# Changing the interface of a minibinder against a Hymenobacter DUF6984 protein

The target was a DUF6984 family protein from Hymenobacter: MSRPLTAKEHFLVTLLLTGTAYADQLLPCLSEQRVTEMGDGSMGSVQFYPPSVNAERRFGDAVAEVWLKDEDGMSVLVTLLVDQHGQLHELDVWKVDFSPTVNLQIPSCN

The starting minibinder was: QLLRLKYELKKEMKSYYKKAVQQGNTEAMEALRMFGEAFLSVKTEESVRELMREARQKMSIIFKQNQ

Predicted complex (target, then binder):
Amino acid sequence: MSRPLTAKEHFLVTLLLTGTAYADQLLPCLSEQRVTEMGDGSMGSVQFYPPSVNAERRFGDAVAEVWLKDEDGMSVLVTLLVDQHGQLHELDVWKVDFSPTVNLQIPSCN
Amino acid sequence: QLLRLKYELKKEMKSYYKKAVQQGNTEAMEALRMFGEAFLSVKTEESVRELMREARQKMSIIFKQNQ
């Protein structure tokens, strides 16, 4: 079941897009995006939902990444992916010990 | 290309971890946590490919021992 981005997800995607070639096209569309949660061990990865009507959506490229910390001090790598058409594809969240994310720390957001 | 390789390695490691959990393979889980720590230091395509090779080698051995 799809849902809108949470505030934290919206902030992360904005952070990752800023300064990239994708920013002008994709930043204005974020409030309209929907995602589904991925079954990756409760780390918080999401896949962007509206699939193309006439084409399979495939991984196209990795746009940017950022290292963050979880509440327990463990490192978390967040990566933004686009599909073969340059549209948002996945926000990948990986905690390096593979445990579930407790509360991902966002340095400039309180 | 570095970001793409890092993403590919990460996805592969997540897949191994899922298998290890399904099997109750704590040795595999511990080895993957060590590879996650090493992942913090990879800065070049060469280092990512070397870590990928090492992870594949180690996981092959561990999963075979627990078959």

All structures, and every effect of a change on binding, were predicted by computer rather than measured.

1. With the starting design as parent, the changes R4Y, L32V and G36M decreased predicted affinity. Binder Y4 kept arginine's contact with target F59 and added G60, while V32 still met target F98. On helix 2, M36 lay against target W94 and F98, where glycine had offered little. However, binder Y7 lost target F59 and binder M13 lost target W94, so the added bulk may have disturbed existing packing.

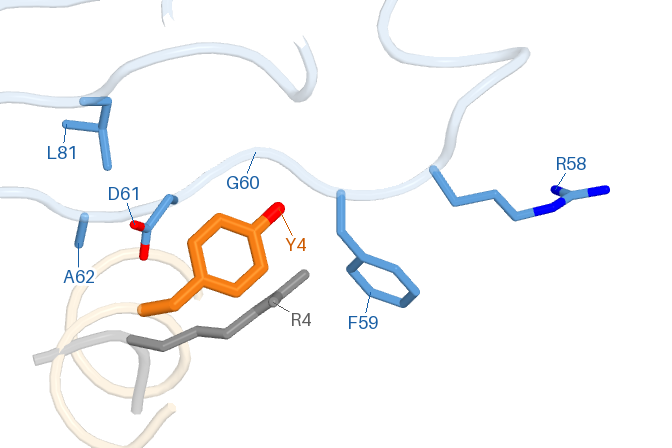
R4Y near target F59, G60 and D61, with the old side chain in gray, the new one in orange and target residues in blue. These views use one predicted model apiece and draw its polar contacts as dashes; the text counts only contacts that most of the models share.

2. Combining Y17N, L32M, F39Y and L40Y caused a large decrease in predicted affinity. The contacts did not explain it: binder positions 17 and 32 stayed on target F98, position 39 on target W67, L77 and W94, and position 40 on W67. These partners are largely nonpolar, and possibly suited the new amide and hydroxyl groups poorly.

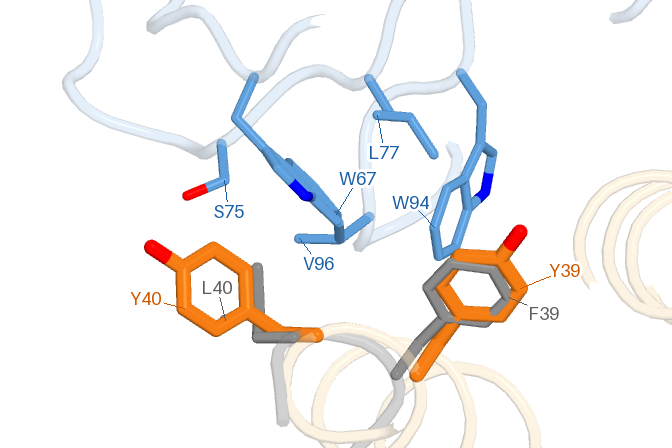
F39Y and L40Y beside target W67, L77 and W94.

3. The variant carrying L3I, Y7R and K11Y showed a steep fall in predicted affinity. In the parent, L3 rested on target A62, A64 and E65, Y7 lay against target F59, L81, E90 and D92, and K11 formed a salt bridge with E90. Their replacements only grazed the target, and binder K6 lost its salt bridge to target E65. Arginine did not pair with the nearby acids, suggesting that position 7 needed packing more than charge.

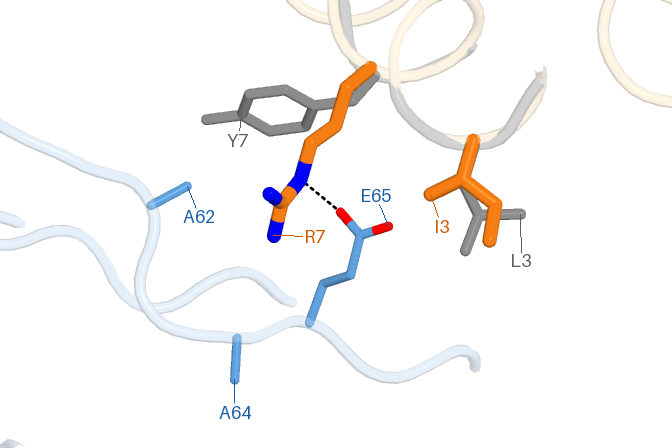
Y7R and L3I near target A62, A64 and E65, with the old binder laid onto the new pose.

4. Y7E, K10Y, Y17F and R33H together decreased predicted affinity sharply. The variant could not be placed reliably on the target, so its contacts were unknown. Binder Y7 and K10 had both touched target D92. Adding an acid and removing a positive charge there may have created repulsion, on top of losing the ring at position 7.

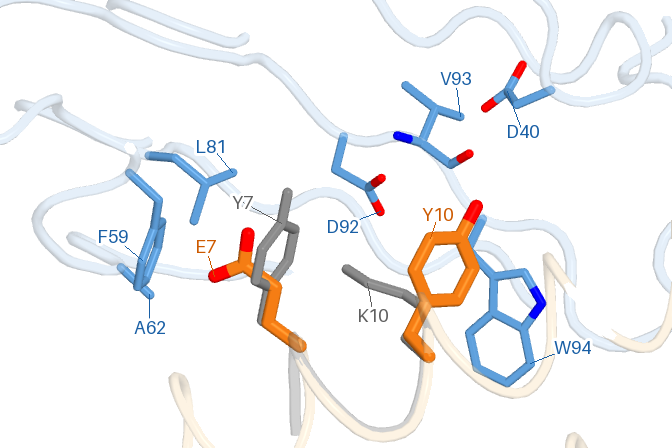
K10Y and Y7E near target F59, L81, D92 and W94, with the variant laid onto the parent's pose.

5. After L3K, K11I and R33K, predicted affinity decreased. Binder K3 retained leucine's contacts with target A62, A64 and E65, and K33 stayed against target D97. I11 gave up the salt bridge to target E90 and merely brushed D92. Either that loss or a charged group beside the target's alanines could have contributed.

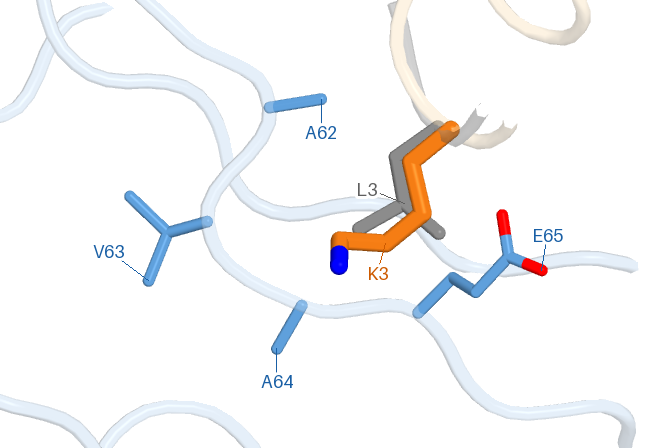
L3K beside target A62, V63, A64 and E65.

6. Introducing L3V, Y7K, Y17I and F39Y greatly decreased predicted affinity. No dependable binding arrangement emerged, leaving no new contacts to compare. As in variants 3 and 4, a charged residue replaced the binder ring that had covered target F59 and L81. The pattern suggested that this patch tolerated charge poorly, although other changes were present each time.

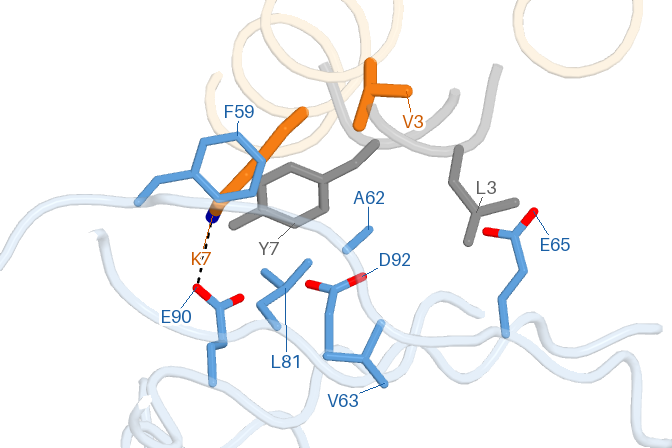
Y7K and L3V with target F59, A62, E65, L81 and E90.

7. L3I, K10Q, Y17I and L32V lowered predicted affinity. Binder I3, I17 and V32 kept their predecessors' partners, though side chains that branch close to the backbone generally favor helices less. Q10 stayed on target W94, exchanged lysine's salt bridge with target D92 for a hydrogen bond, and lost the bond to target T79. Binder R33 also left target D97, while binder K14 gained target M43 and F98. No single cause stood out, and the starting design remained the parent.

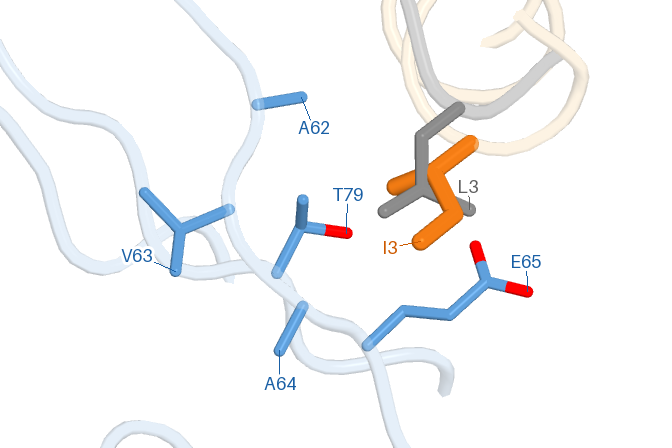
L3I beside target A62, A64, E65 and T79.

8. Y7F, E37Q and L40M increased predicted affinity. Without tyrosine's hydroxyl, binder F7 lost the hydrogen bond to target E90, but its ring stayed against target F59, L81 and D92. On helix 2, the longer, flexible M40 kept leucine's contact with target W67 and also reached S75 and V96. Binder Q37 skimmed target V96, where glutamate had made no lasting contact. A less polar ring and broader packing were both plausible benefits, but neither was tested alone. All three changes were carried forward in the new parent.

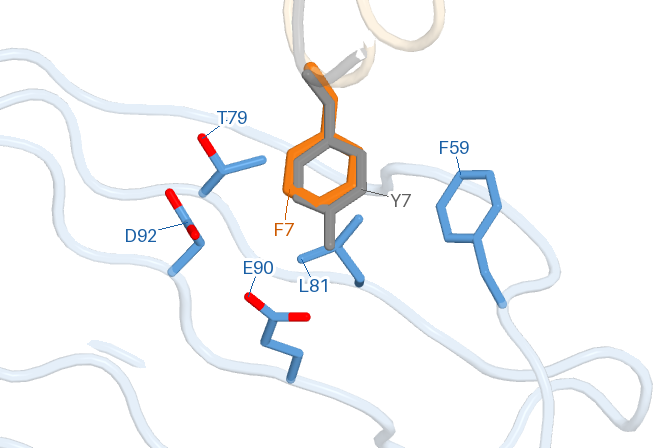
Y7F among target F59, T79, L81, E90 and D92.

9. K11R, M29Q and Q57T left predicted affinity about the same. Binder K11 had no persistent partner in this parent, whereas R11 formed salt bridges with target E90 and D92. Binder positions 29 and 57 stayed out of the interface. The new ion pairs brought no evident gain, perhaps because pairing charges also costs them contact with water. The parent was retained.

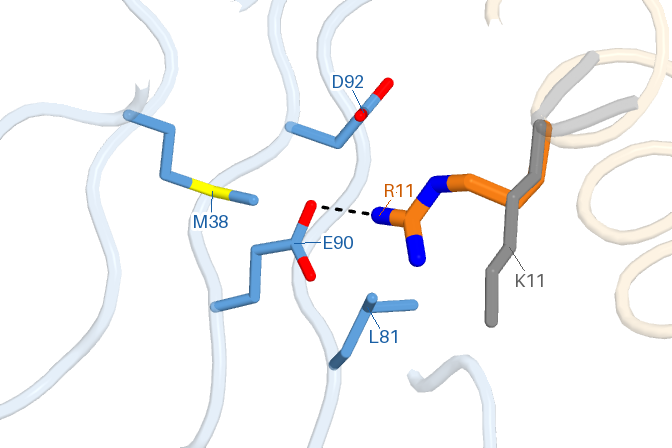
K11R near target M38, L81, E90 and D92.

10. When K11R was combined with Y17H and K18A, predicted affinity was essentially unchanged. Binder R11 again paired with target E90 and D92, H17 took over tyrosine's contact with target F98, and position 18 remained unengaged. Binder F35 replaced binder M13 against target W94 and F98, possibly an even exchange of nonpolar packing. These changes were not adopted.

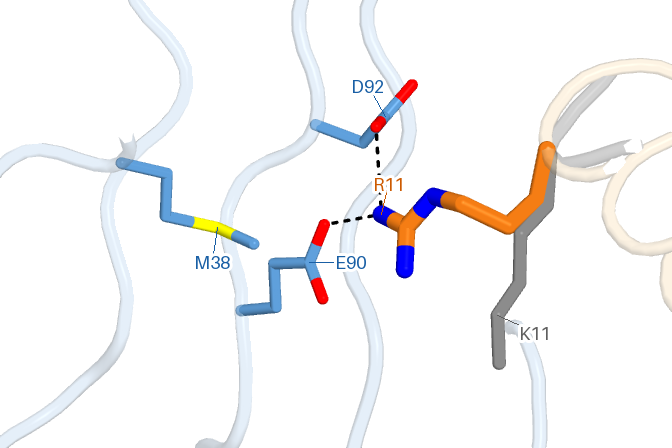
K11R beside target M38, E90 and D92.

11. The combination of K10D, M13L and M40D decreased predicted affinity. Where binder K10 had formed a salt bridge, D10 put a negative charge next to the target's negative D92. Binder D40 touched target W67 but lacked methionine's reach to S75 and V96, while L13 preserved contact with target W94 and F98. Repulsion and reduced packing made the aspartates the likelier causes.

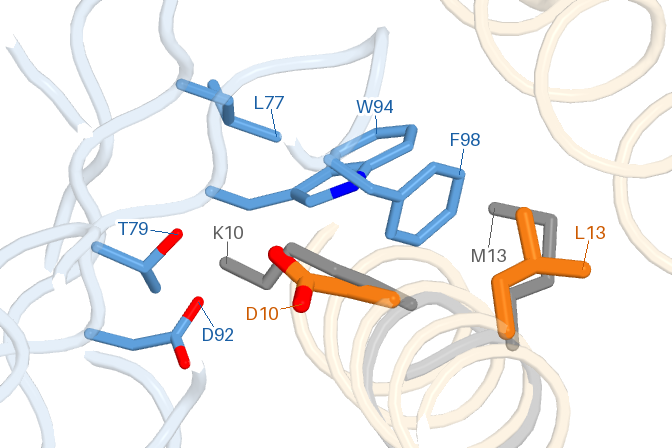
K10D and M13L near target T79, D92, W94 and F98.

12. With Q1H, F7I, L32V and G36L, predicted affinity fell steeply. Binder H1 lost glutamine's faint contacts, and V32 stayed on target F98. I7 kept target F59 and L81 but traded D92 for A62 and T79. Binder L36 settled on target W94 and F98, while binder M13 lost both and M40 lost target S75. This echoed variant 1, suggesting that a large residue at position 36 competed with M13 for space.

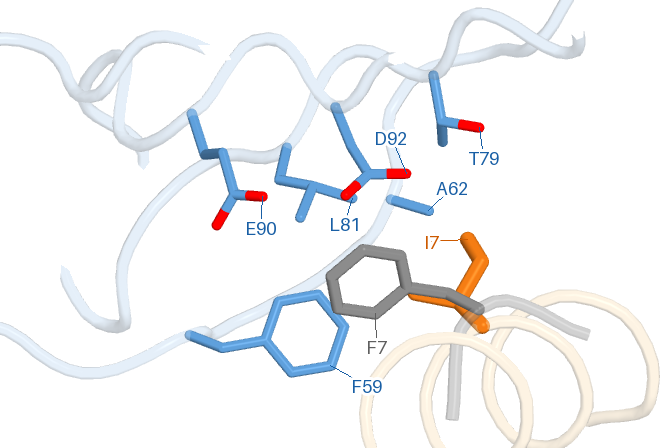
F7I among target F59, A62, T79, L81 and D92.

13. K6Q, F7Y and M13Q produced a large decrease in predicted affinity. Binder Y7 regained its hydrogen bond to target E90, but neutral Q6 could not keep the salt bridge to target E65. Q13 held target F98 and lost W94, and binder F39 lost target W67. The restored hydrogen bond apparently could not make up for the missing ion pair and a more polar residue beside the target's aromatic rings.

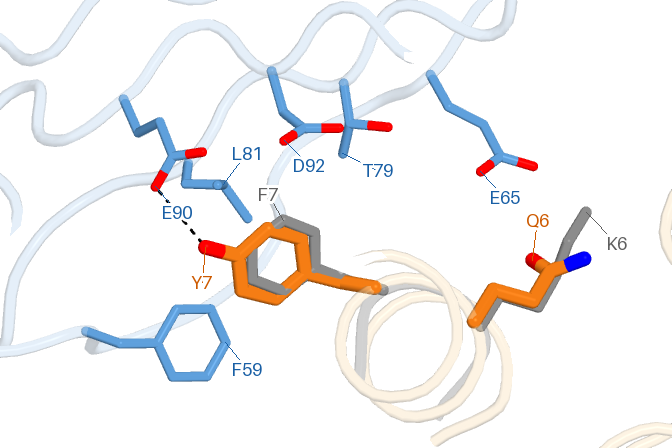
F7Y and K6Q near target F59, E65, L81 and E90.

14. Making M13K, K14I, R33E and F39L decreased predicted affinity by a wide margin. Binder K14 had formed salt bridges with target D40 and D92 and hydrogen bonds to target S45 and the V93 backbone. Isoleucine can make none of these, and I14 simply leaned on target W94 and F98. The binder shifted: K13 and L39 disengaged, and E33 moved from target D97 to W67, S75 and V96. Losing both a polar anchor and nonpolar packing probably unseated it.

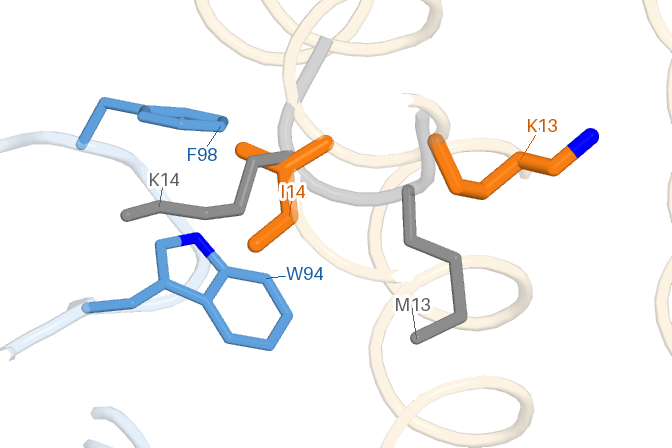
K14I and M13K near target W94 and F98, with the old binder laid onto the new pose.

15. For R4Y, F7M and K10D, the result was a decrease in predicted affinity. In this parent, binder R4 bonded to the backbone of target G60 and formed a salt bridge with D61, whereas Y4 kept only the contact with target F59. Binder M7 held target F59 and L81 but lost D92, and binder D10 again sat close to that acid. Repulsion fitted both variants containing K10D, though neither isolated it.

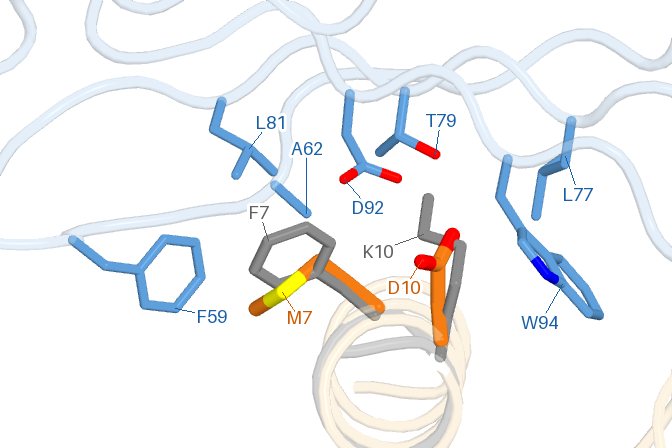
F7M and K10D near target F59, L81, D92 and W94.

16. The variant with K10V, Y17H, M52K and Q65A increased predicted affinity. Binder V10 stayed on target W94 while giving up lysine's hydrogen bond to T79 and salt bridge to D92, and binder F7 now reached target T79. H17 remained against target F98, and binder positions 52 and 65, on helix 3, made no steady contact before or after. A small nonpolar residue at position 10 may have let F7 settle better, but the other changes could also have contributed. All four were kept.

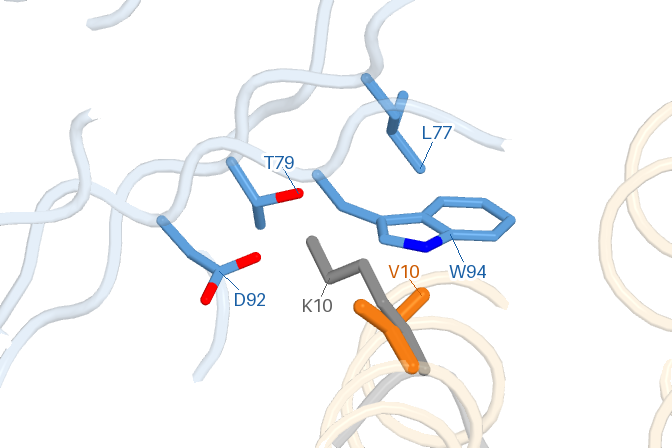
K10V beside target L77, T79, D92 and W94.

Variant 16 was the best design overall, with higher predicted affinity than the start and a confidently modelled interface. It carried Y7F, K10V, Y17H, E37Q, L40M, M52K and Q65A.

Its sequence was: QLLRLKFELVKEMKSYHKKAVQQGNTEAMEALRMFGQAFMSVKTEESVRELKREARQKMSIIFKANQ

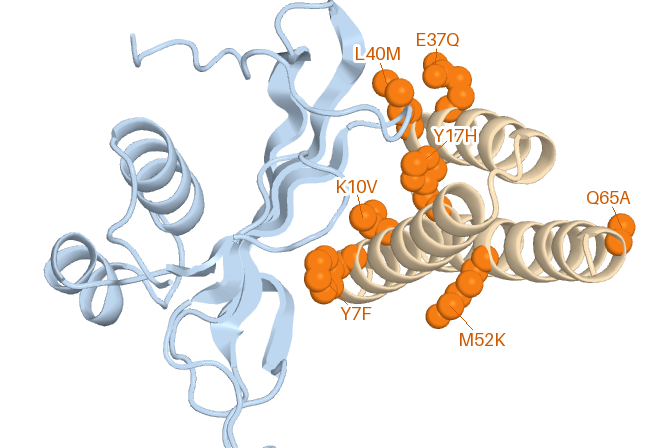
The final complex, with the target in pale blue, the binder in pale orange and side chains that differ from the start as orange spheres.

Because every variant combined several changes, the preferences of individual positions remained inferences. On binder helix 1, the predictions favored nonpolar side chains against the target's strands: leucine at position 3 on target A62 through E65, phenylalanine at 7 on target F59, T79, L81 and D92, valine at 10 on target W94, and methionine at 13 on target W94 and the loop residue F98. Either histidine or tyrosine served at position 17, which shared F98 with binder L32. On helix 2, they favored F39 against target W67, L77 and W94, and a flexible M40 spanning target W67, S75 and V96.

Around this packing, the predictions favored keeping positive binder residues opposite the target's acids: R4 with D61, K6 with E65, lysine or arginine at 11 with E90 and D92, and K14 in its network with D40, S45, D92 and V93. They disfavored designs with a charge at binder position 7, aspartate at 10, a bulky residue at 36, or polar replacements at 13, 39 and 40. Extra polar bonds did not reliably help, and both increases in predicted affinity came with a polar bond given up and packing extended.